The target is a DUF2935 domain-containing protein from an unclassified Cohnella. Its binding site is a helical surface where aromatic and aliphatic side chains lie among polar ones.

Target sequence: MLNSTSIRPWEEHRFWVEILQDHAYFVRDHLAAPETSAIQIAQFHINAFQMLLDHLNEVEQTANHSSQQIIAFSRMVLPVAEGYYQFEGNLQRLRIANKINLNLSPTYLNGTLNENQEYLRILAFTVEGRPPEPLPLVDLMDLWLEDQLGHAILLVNVLDPAEFGARERSERHAQVFRALFTQNEIVRGYLRFTSPNFPVHIKLARDTLESCALIKPSFLDNIQLPSDPPVI

The binder is a nanobody with this starting sequence: QVQLQESGGGLVQAGGSLRLSCAGSGRTSDIYAMAWFRQAPGKEREFVSSIFWSTGMTVYRDSVKGRFTIARDNAANAVYLQMNSLKPEDTAVYYCAALGKDGAYLYWGQGTQVTVSS

In silico complex, binder last:
């Protein structure tokens, strides 16, 4: 397991901008060909995110949050991330109303919107030269469990029924992530009177990451966990 | 809403230059970004360049980078596309577009023809 006590702002920006660009590609590629306006808006954001990644390559990778390069980059990213958030929100509304031919569910878009929203929360700090306040563990788990559940369901939906083995494995992963999501909701309730360092909270986080690593091993590279509590 | 009018198209020889203009009117305070697209006969409309209204950040299609320059005039609610070193493959109808802050659909101008002869 990769543990880091901090992520440099350069690495965090690269992680989030690449995720948002991947979402824009996925949206573009799952719009039906006659949806030309939505395809063009998705392509607009793909190109905007690429320009941001190119700019980020010119920023010093070891710079801290108070660096003028990082502050300037954050201010450049913010309107693009906000605009993309509004675009996906509009797509979700149209998809719920059956007014757009998009082969992505509204639930999938909840996941990508929640990820975009988390980056917007981070940007509210970095545009002012401040490190973001850490997301509480249960909120972090909600974010990534919803992402993993959405990907598992999406895979089930695109697999041919004759691909029985792969389909069955994807359904089992979806069941695991639903169970972990329910466990996280229970642990959230416990946090009224317990700390996130209690062994049950750490076990849930570890079980979640192990389940995510079975599907996407690189996922662990971008996650920070609290240290195990000392044995008494 | 936003209404857009393009101008500045025409016929030019390869290697030449043109400057396109797009004037916006109506509720221009809602503009998030402005862009240029182009459509050649029998082809899909494609992105050329854009500029973000609040930051002035510019984005270019790879094939026009270094040759085309987009600029804005916030006081005139206008954008310009300076096209240098034009090639026959740049021949198309060029459309100005505005993306609103609500993230909905682009508002489109009527288009202006650019023809580059060899």
């Amino acid at each position: 397991m990769l543990n880091s006590t901090s992520i440099r702002p350069w690495e965090e920006h690269r992680f989030w901008v690449e995720i948002l660009q991947d979402h824009a590609y996925f949206v573009r590629d799952h719009l039906a060909a006659p949806e030309t306006s939505a395809i063009q808006i998705a392509q607009f954001h793909i190109n905007a995110f690429q320009m941001l990644l190119d700019h980020l390559n010119e920023v010093e990778q070891t710079a801290n949050h108070s660096s003028q390069q990082i502050i300037a980059f954050s201010r450049m990213v913010l309107p693009v991330a906000e605009g993309y958030y509004q675009f996906e929100g509009n797509l979700q509304r149209l998809r719920i109303a059956n007014k757009i031919n998009l082969n992505l569910s509204p639930t999938y878009l909840n996941g990508t919107l929640n990820e975009n929203q988390e980056y917007l929360r981070i940007l509210a700090f970095t545009v002012e030269g401040r490190p973001p306040e850490p997301l509480p563990l249960v909120d972090l788990m909600d974010l990534w469990l919803e992402d993993q559940l959405g990907h598992a369901i999406l895979l089930v939906n695109v697999l041919d029924p004759a691909e029985f083995g792969a389909r069955e494995r994807s359904e089992r992963h979806a069941q695991v992530f639903r169970a972990l999501f329910t466990q996280n909701e229970i642990v959230r309730g416990y946090l009224r009177f317990t700390s996130p360092n209690f062994p049950v909270h750490i076990k849930l986080a570890r079980d979640t990451l192990e389940s995510c690593a079975l599907i996407k091993p690189s996922f662990l590279d971008n996650i920070q966990l609290p240290s195990d509590p000392p044995v008494i | 809403q936003v209404q857009l009018q393009e101008s500045g198209g025409g016929l030019v020889q390869a290697g030449g230059s043109l400057r396109l203009s797009c004037a916006g009117s109506g509720r221009t305070s809602d503009i998030y970004a402005m862009a240029w697209f182009r459509q050649a006969p029998g082809k899909e409309r494609e992105f050329v360049s854009s500029i973000f209204w609040s930051t002035g950040m510019t984005v270019y299609r790879d094939s026009v980078k270094g040759r085309f320059t987009i600029a804005r005039d916030n006081a005139a609610n206008a954008v310009y596309l300076q096209m240098n070193s034009l090639k026959p493959e740049d021949t198309a109808v060029y459309y100005c577009a505005a993306l609103g802050k609500d993230g909905a659909y682009l508002y489109w101008g009527q288009g202006t023809q650019v023809t580059v002869s060899s």

Numbering is sequential along each chain and follows no antibody scheme. Structures and outcomes alike come from computer modelling of the interface, not from measurement.

At the start, the binder's Y32, A33, S50, F52 and L99 gather around target F44. Each variant is compared with the working design, the best one so far, and its edits are kept only if it does better.

## Variant 1

Do T58I and L99F bring about stronger binding than that of the starting design? No, predicted binding weakens. In CDR3, F99 meets target I41 and F44 as leucine does, while CDR2 position 58 still only grazes target M51. Target F44 gains binder F47 but loses A33, so the larger ring may disturb nearby packing.

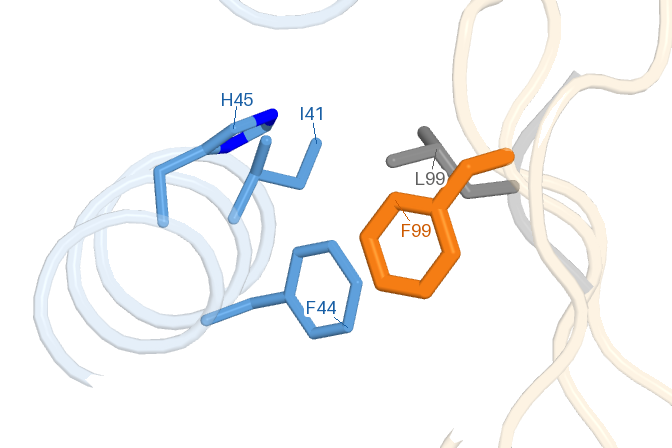
L99F is shown with the old side chain gray, the new one orange, and target I41, F44 and H45 blue. Each close-up shows one of several predicted models, with close polar atoms joined by dashes; only those that persist from model to model count as bonds in the text.

## Variant 2

Are S54A and L99E expected to enhance or reduce affinity? They are expected to reduce it sharply, and no reliable pose emerges. S54 in CDR2 only brushes target P79, whereas L99 rests against target I41 and F44. Bringing a charge to those nonpolar residues is a plausible cost.

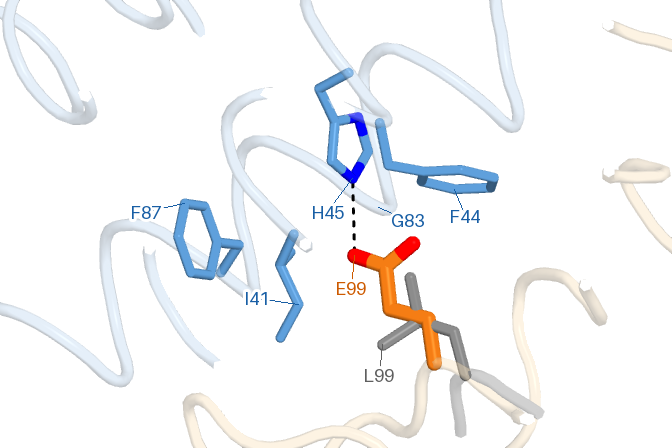
L99E is shown with target I41, F44 and F87.

## Variant 3

Is complex formation favoured or disfavoured by S50V and F52L? It is predicted to be disfavoured. In CDR2, V50 keeps serine's contact with target F44, but position 52 trades target F44, A48 and V80 for P79. Binder T55 and V59 also lose packing. Either edit could be responsible.

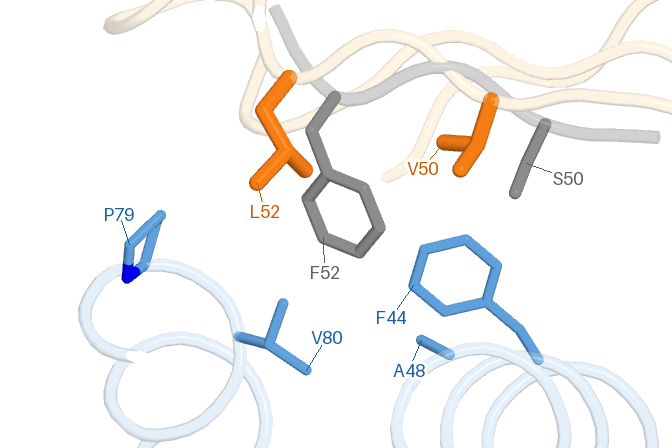
F52L and S50V are shown with target F44, A48, P79 and V80.

## Variant 4

If we introduce S54L and L99W, should we expect improvement? No, expect a steep decline. The binder cannot be placed with confidence. Tryptophan may be too bulky for leucine's spot against target I41 and F44, although position 54 also grows beside target P79.

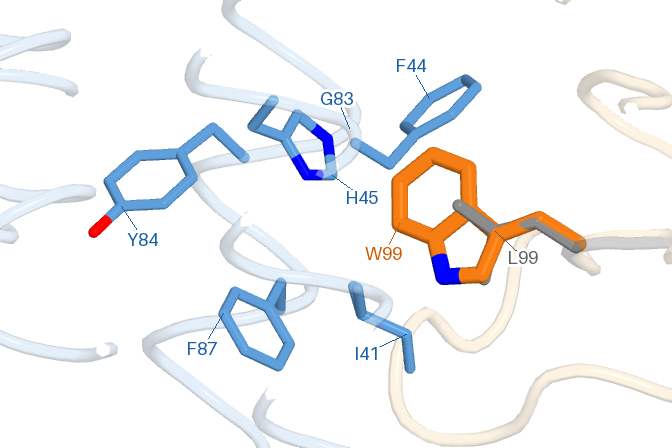
L99W is shown with target I41, F44, Y84 and F87.

## Variant 5

Would A33N and L99E leave the nanobody binding any differently? Yes, more weakly, by prediction. N33 in CDR1 keeps alanine's contact with target F44, while E99 retains target I41 but loses F44. Binder Y32 loses its hydrogen bond to target H45. New contacts, including a bond from the binder's K101 backbone to target N90, apparently fail to compensate.

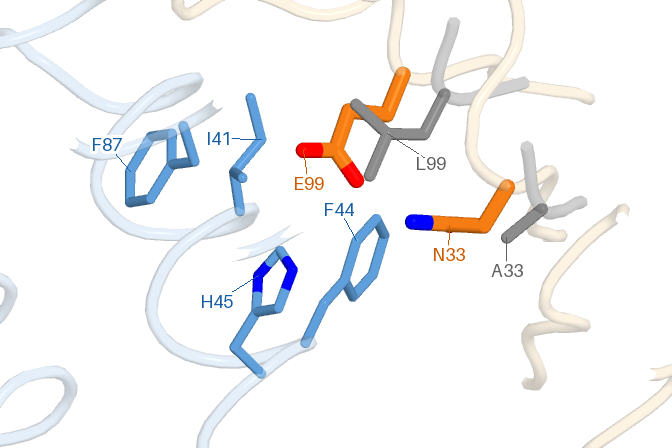
L99E and A33N are shown with target I41, F44 and H45.

## Variant 6

Do Y32I and S54I make a better binder? No, the prediction is a far worse one, with no dependable pose. Y32 lies against target F44 and G83 and hydrogen-bonds to H45 and the P79 backbone. Isoleucine lacks both ring and hydroxyl, which may matter, but its effect cannot be separated from the added bulk at binder position 54.

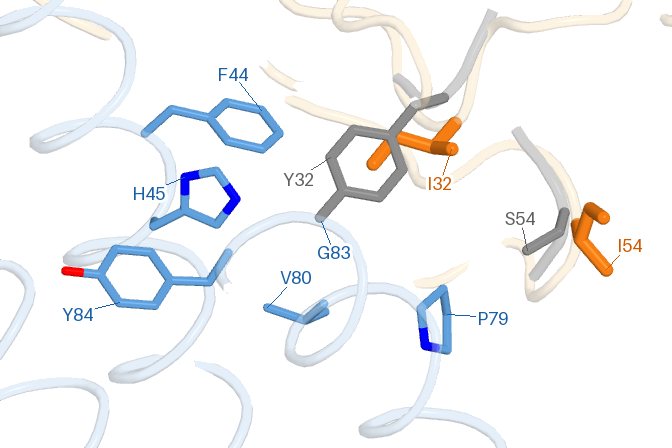
Y32I and S54I are shown with target F44, H45, P79 and G83.

## Variant 7

Do F52M and M57I bring about stronger binding than that of the working design? No, modelled binding weakens. M52 keeps target F44 and V80 but loses A48, as does binder V59. Also in CDR2, I57 keeps target M76 but exchanges L52 for M51. Branched isoleucine may lack methionine's reach.

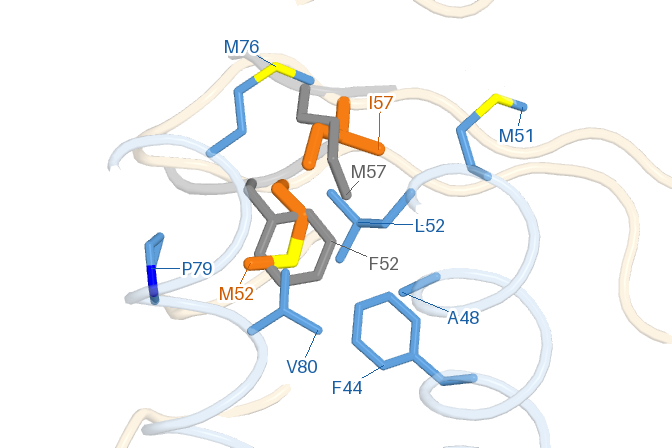
M57I and F52M are shown with target F44, M51, L52 and M76.

## Variant 8

Are F52K and Y105W expected to enhance or reduce affinity? They are expected to reduce it. The pose shifts, and position 52 leaves target F44, A48 and V80 to touch P79 and form a salt bridge with E82. CDR3 position 105 still only skims target S37 and I41. The charge pair may not repay the lost nonpolar packing.

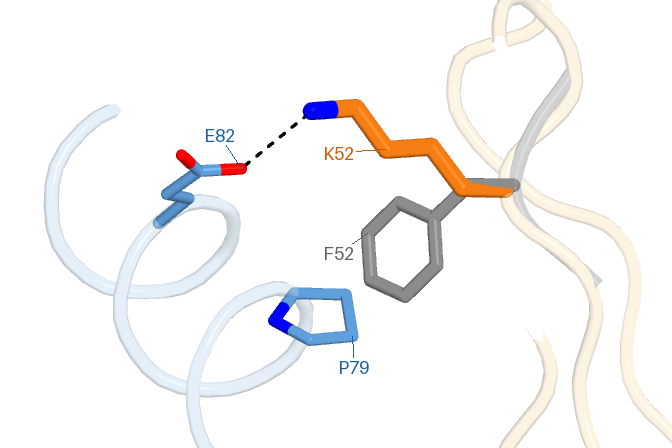
F52K is shown with target P79 and E82, the old binder overlaid on the new pose.

## Variant 9

Is complex formation favoured or disfavoured by Y32S and G103Y? It is strongly disfavoured in the prediction, which gives no trustworthy pose. Serine probably cannot span tyrosine's distance to target H45 and P79. In CDR3, G103 lightly touches target F87 and N90, where a large ring may not fit.

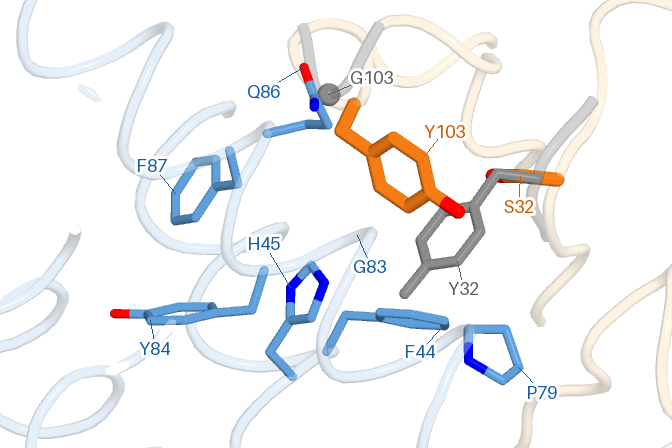
G103Y and Y32S are shown with target F44, H45, P79 and F87.

## Variant 10

If we introduce M57V and G103N, should we expect improvement? No, expect a large decline, with the binder's placement left uncertain. Valine may be too short to replace methionine against target L52 and M76. Asparagine could also crowd target F87 or restrict a loop shape that glycine allows.

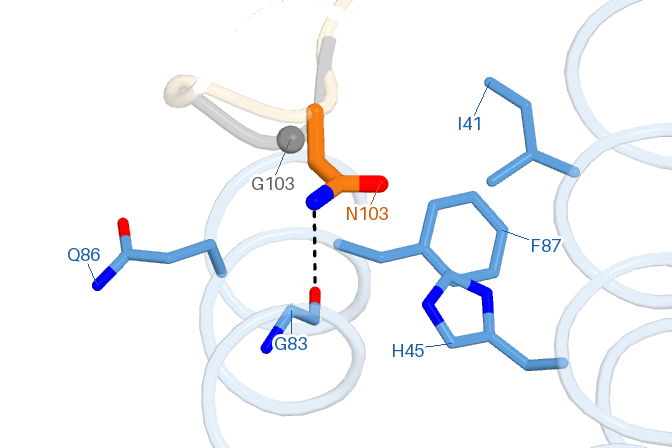
G103N is shown with target G83, Q86 and F87.

## Variant 11

Would F52L and T58A leave the nanobody binding any differently? Yes, it is predicted to bind more strongly, and both edits enter the working design. L52 again trades target F44, A48 and V80 for P79. A58, like threonine, hardly touches target M51, but binder M57 now packs there. Binder Y32 loses its bond to target H45.

Since F52L also appears in the unsuccessful variant 3, its companion edit seems to matter. The contacts, mostly losses, do not explain the gain.

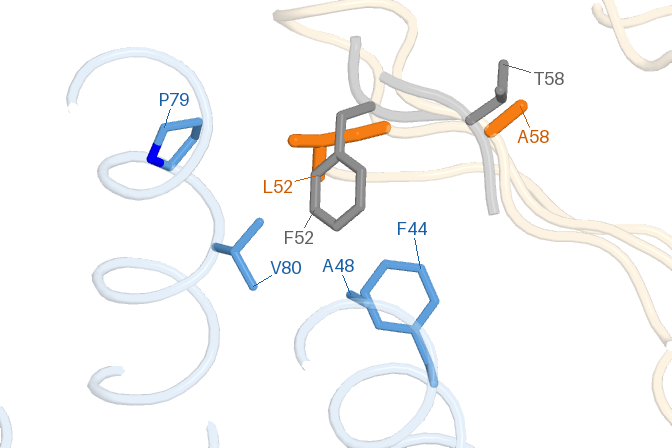
F52L and T58A are shown with target F44, A48, P79 and V80.

## Variant 12

Do A104Y and Y105S make a better binder? Yes, they are predicted to, and both are carried forward. In CDR3, A104 only brushes target I41 and N90, whereas Y104 lies against N90 and hydrogen-bonds to R93. S105 gives up tyrosine's faint contacts with target S37 and I41. A ring and hydroxyl seem more useful one position earlier in the loop, though neither edit is tested alone.

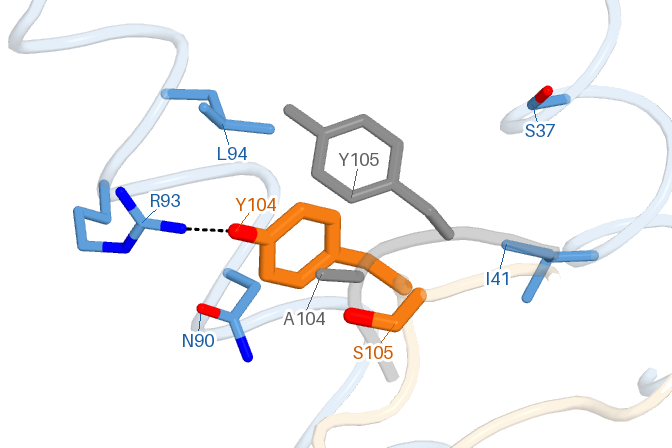
A104Y and Y105S are shown with target S37, I41, N90 and R93.

## Variant 13

Do S50I and L52M bring about stronger binding than that of the working design? No, computed binding weakens greatly. I50 still meets target F44, and position 52 moves from target P79 to V80. These modest changes do not explain so large a drop, although crowding by isoleucine is possible.

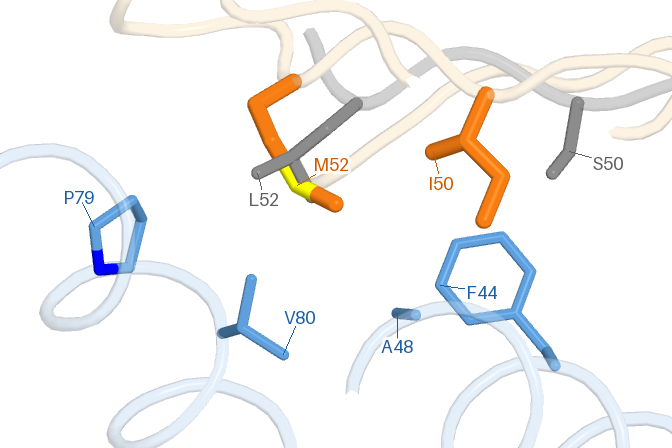
L52M and S50I are shown with target F44, P79 and V80.

## Variant 14

Are S50R and G103A expected to enhance or reduce affinity? They are expected to reduce it severely, and no convincing pose forms. Arginine puts a long, charged chain where serine adjoins target F44. Alanine adds a methyl group where glycine skims target I41, G83, Q86 and F87. Either could obstruct a close fit.

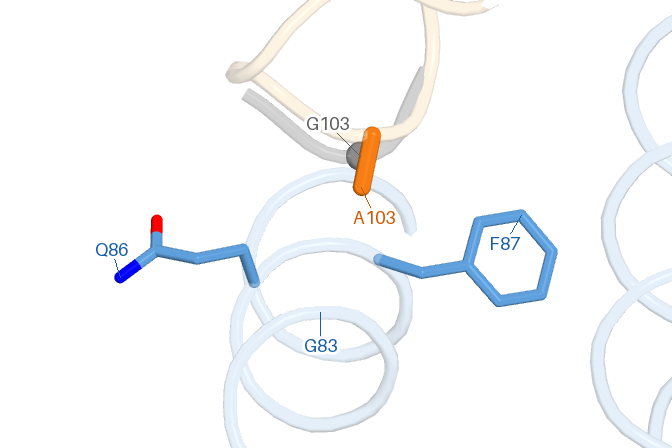
G103A is shown with target G83, Q86 and F87.

## Variant 15

Is complex formation favoured or disfavoured by Y32L and L52I? Neither; predicted formation is about the same, so the working design stands. L32 keeps packing against target P79 but loses F44, G83 and the bond to the P79 backbone. Position 52 moves from target P79 to A48 and M51. The pose shifts, bringing binder A35 and F37 onto target F44, which may offset the losses.

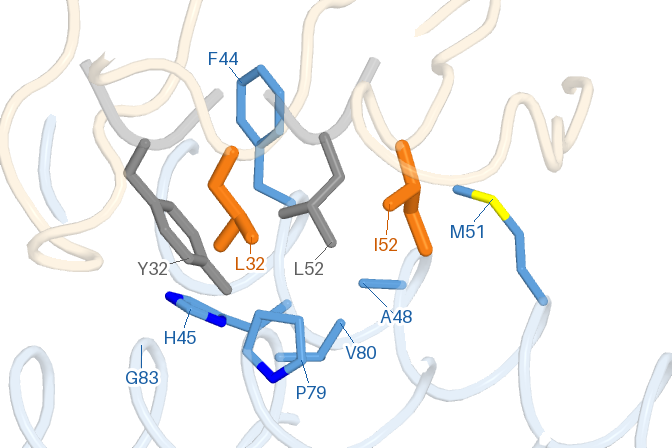
Y32L and L52I are shown with target F44, A48, M51 and P79.

## Variant 16

If we introduce L52Y and S105P, should we expect improvement? Yes, improvement is expected, and both edits join the working design. Where leucine meets only target P79, Y52 spans F44, P79 and V80, a nonpolar patch plausibly suited to a broad ring. P105 grazes target I41, whereas serine has no lasting contact, and it may stiffen CDR3.

The pose shifts too. Binder F47, T55 and M57 gain target F44, M76 and H55 respectively, while binder Y32 lets go of target F44 and P79. The credit belongs to the two edits together.

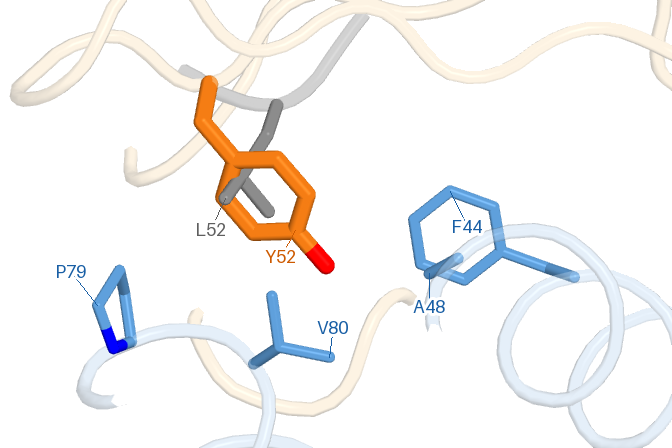
L52Y is shown with target F44, A48, P79 and V80.

## Variant 17

Would S50W and K101N leave the nanobody binding any differently? Yes, more weakly, according to the model. W50 presses against target F44, which serine now only brushes, while CDR3 position 101 swaps packing against target E82 for a faint touch on Q86. The pose shifts, parting binder F47, T55 and M57 from target F44, M76 and L52 respectively. Tryptophan may displace its neighbours, and removing a positive charge near acidic E82 may add to the cost.

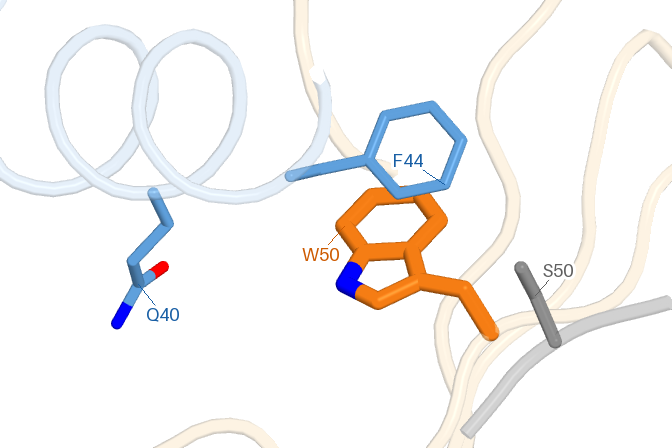
S50W is shown with target Q40 and F44.

## What this target wants

The best design is variant 16, predicted to bind far better than the start. Its net edits are F52Y, T58A, A104Y and Y105P.

Final sequence: QVQLQESGGGLVQAGGSLRLSCAGSGRTSDIYAMAWFRQAPGKEREFVSSIYWSTGMAVYRDSVKGRFTIARDNAANAVYLQMNSLKPEDTAVYYCAALGKDGYPLYWGQGTQVTVSS

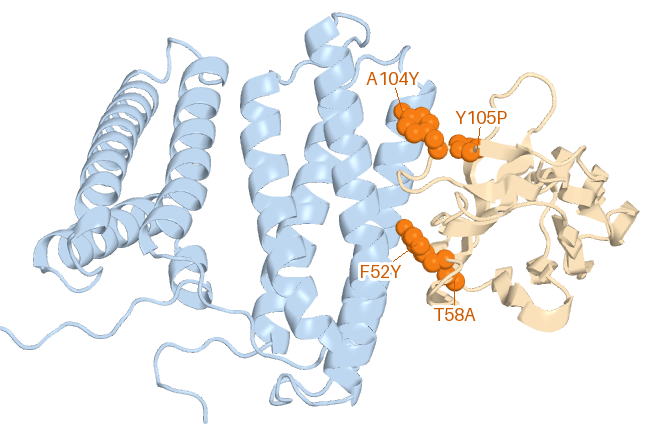
The whole final complex is shown with the target pale blue, the binder pale orange, and side chains that differ from the start as orange spheres.

The predictions favour broad nonpolar coverage of target F44 and its surroundings. Binder F47, Y52 and V59 share that ring, with the aromatic Y52 extending to target P79 and V80. Binder T55 covers target M76 and P79, and the long, flexible M57 reaches target A48, L52, H55 and M76. In CDR3, the Y104 ring now rests on target I41 and F87.

Polar contacts complete the interface. Binder D102 hydrogen-bonds to target N90, and binder K65 forms a salt bridge with target D54. The framework backbone hydrogen-bonds to target Q40 and N47.

Because every edit comes paired, advice on single positions is an inference. The predictions favour keeping the binder's small S50, its G103, methionine at 57 and leucine at 99. They argue against bulk at 50 or 103, charge at 52 or 99, aromatic rings at 99, and shorter, branched side chains at 57.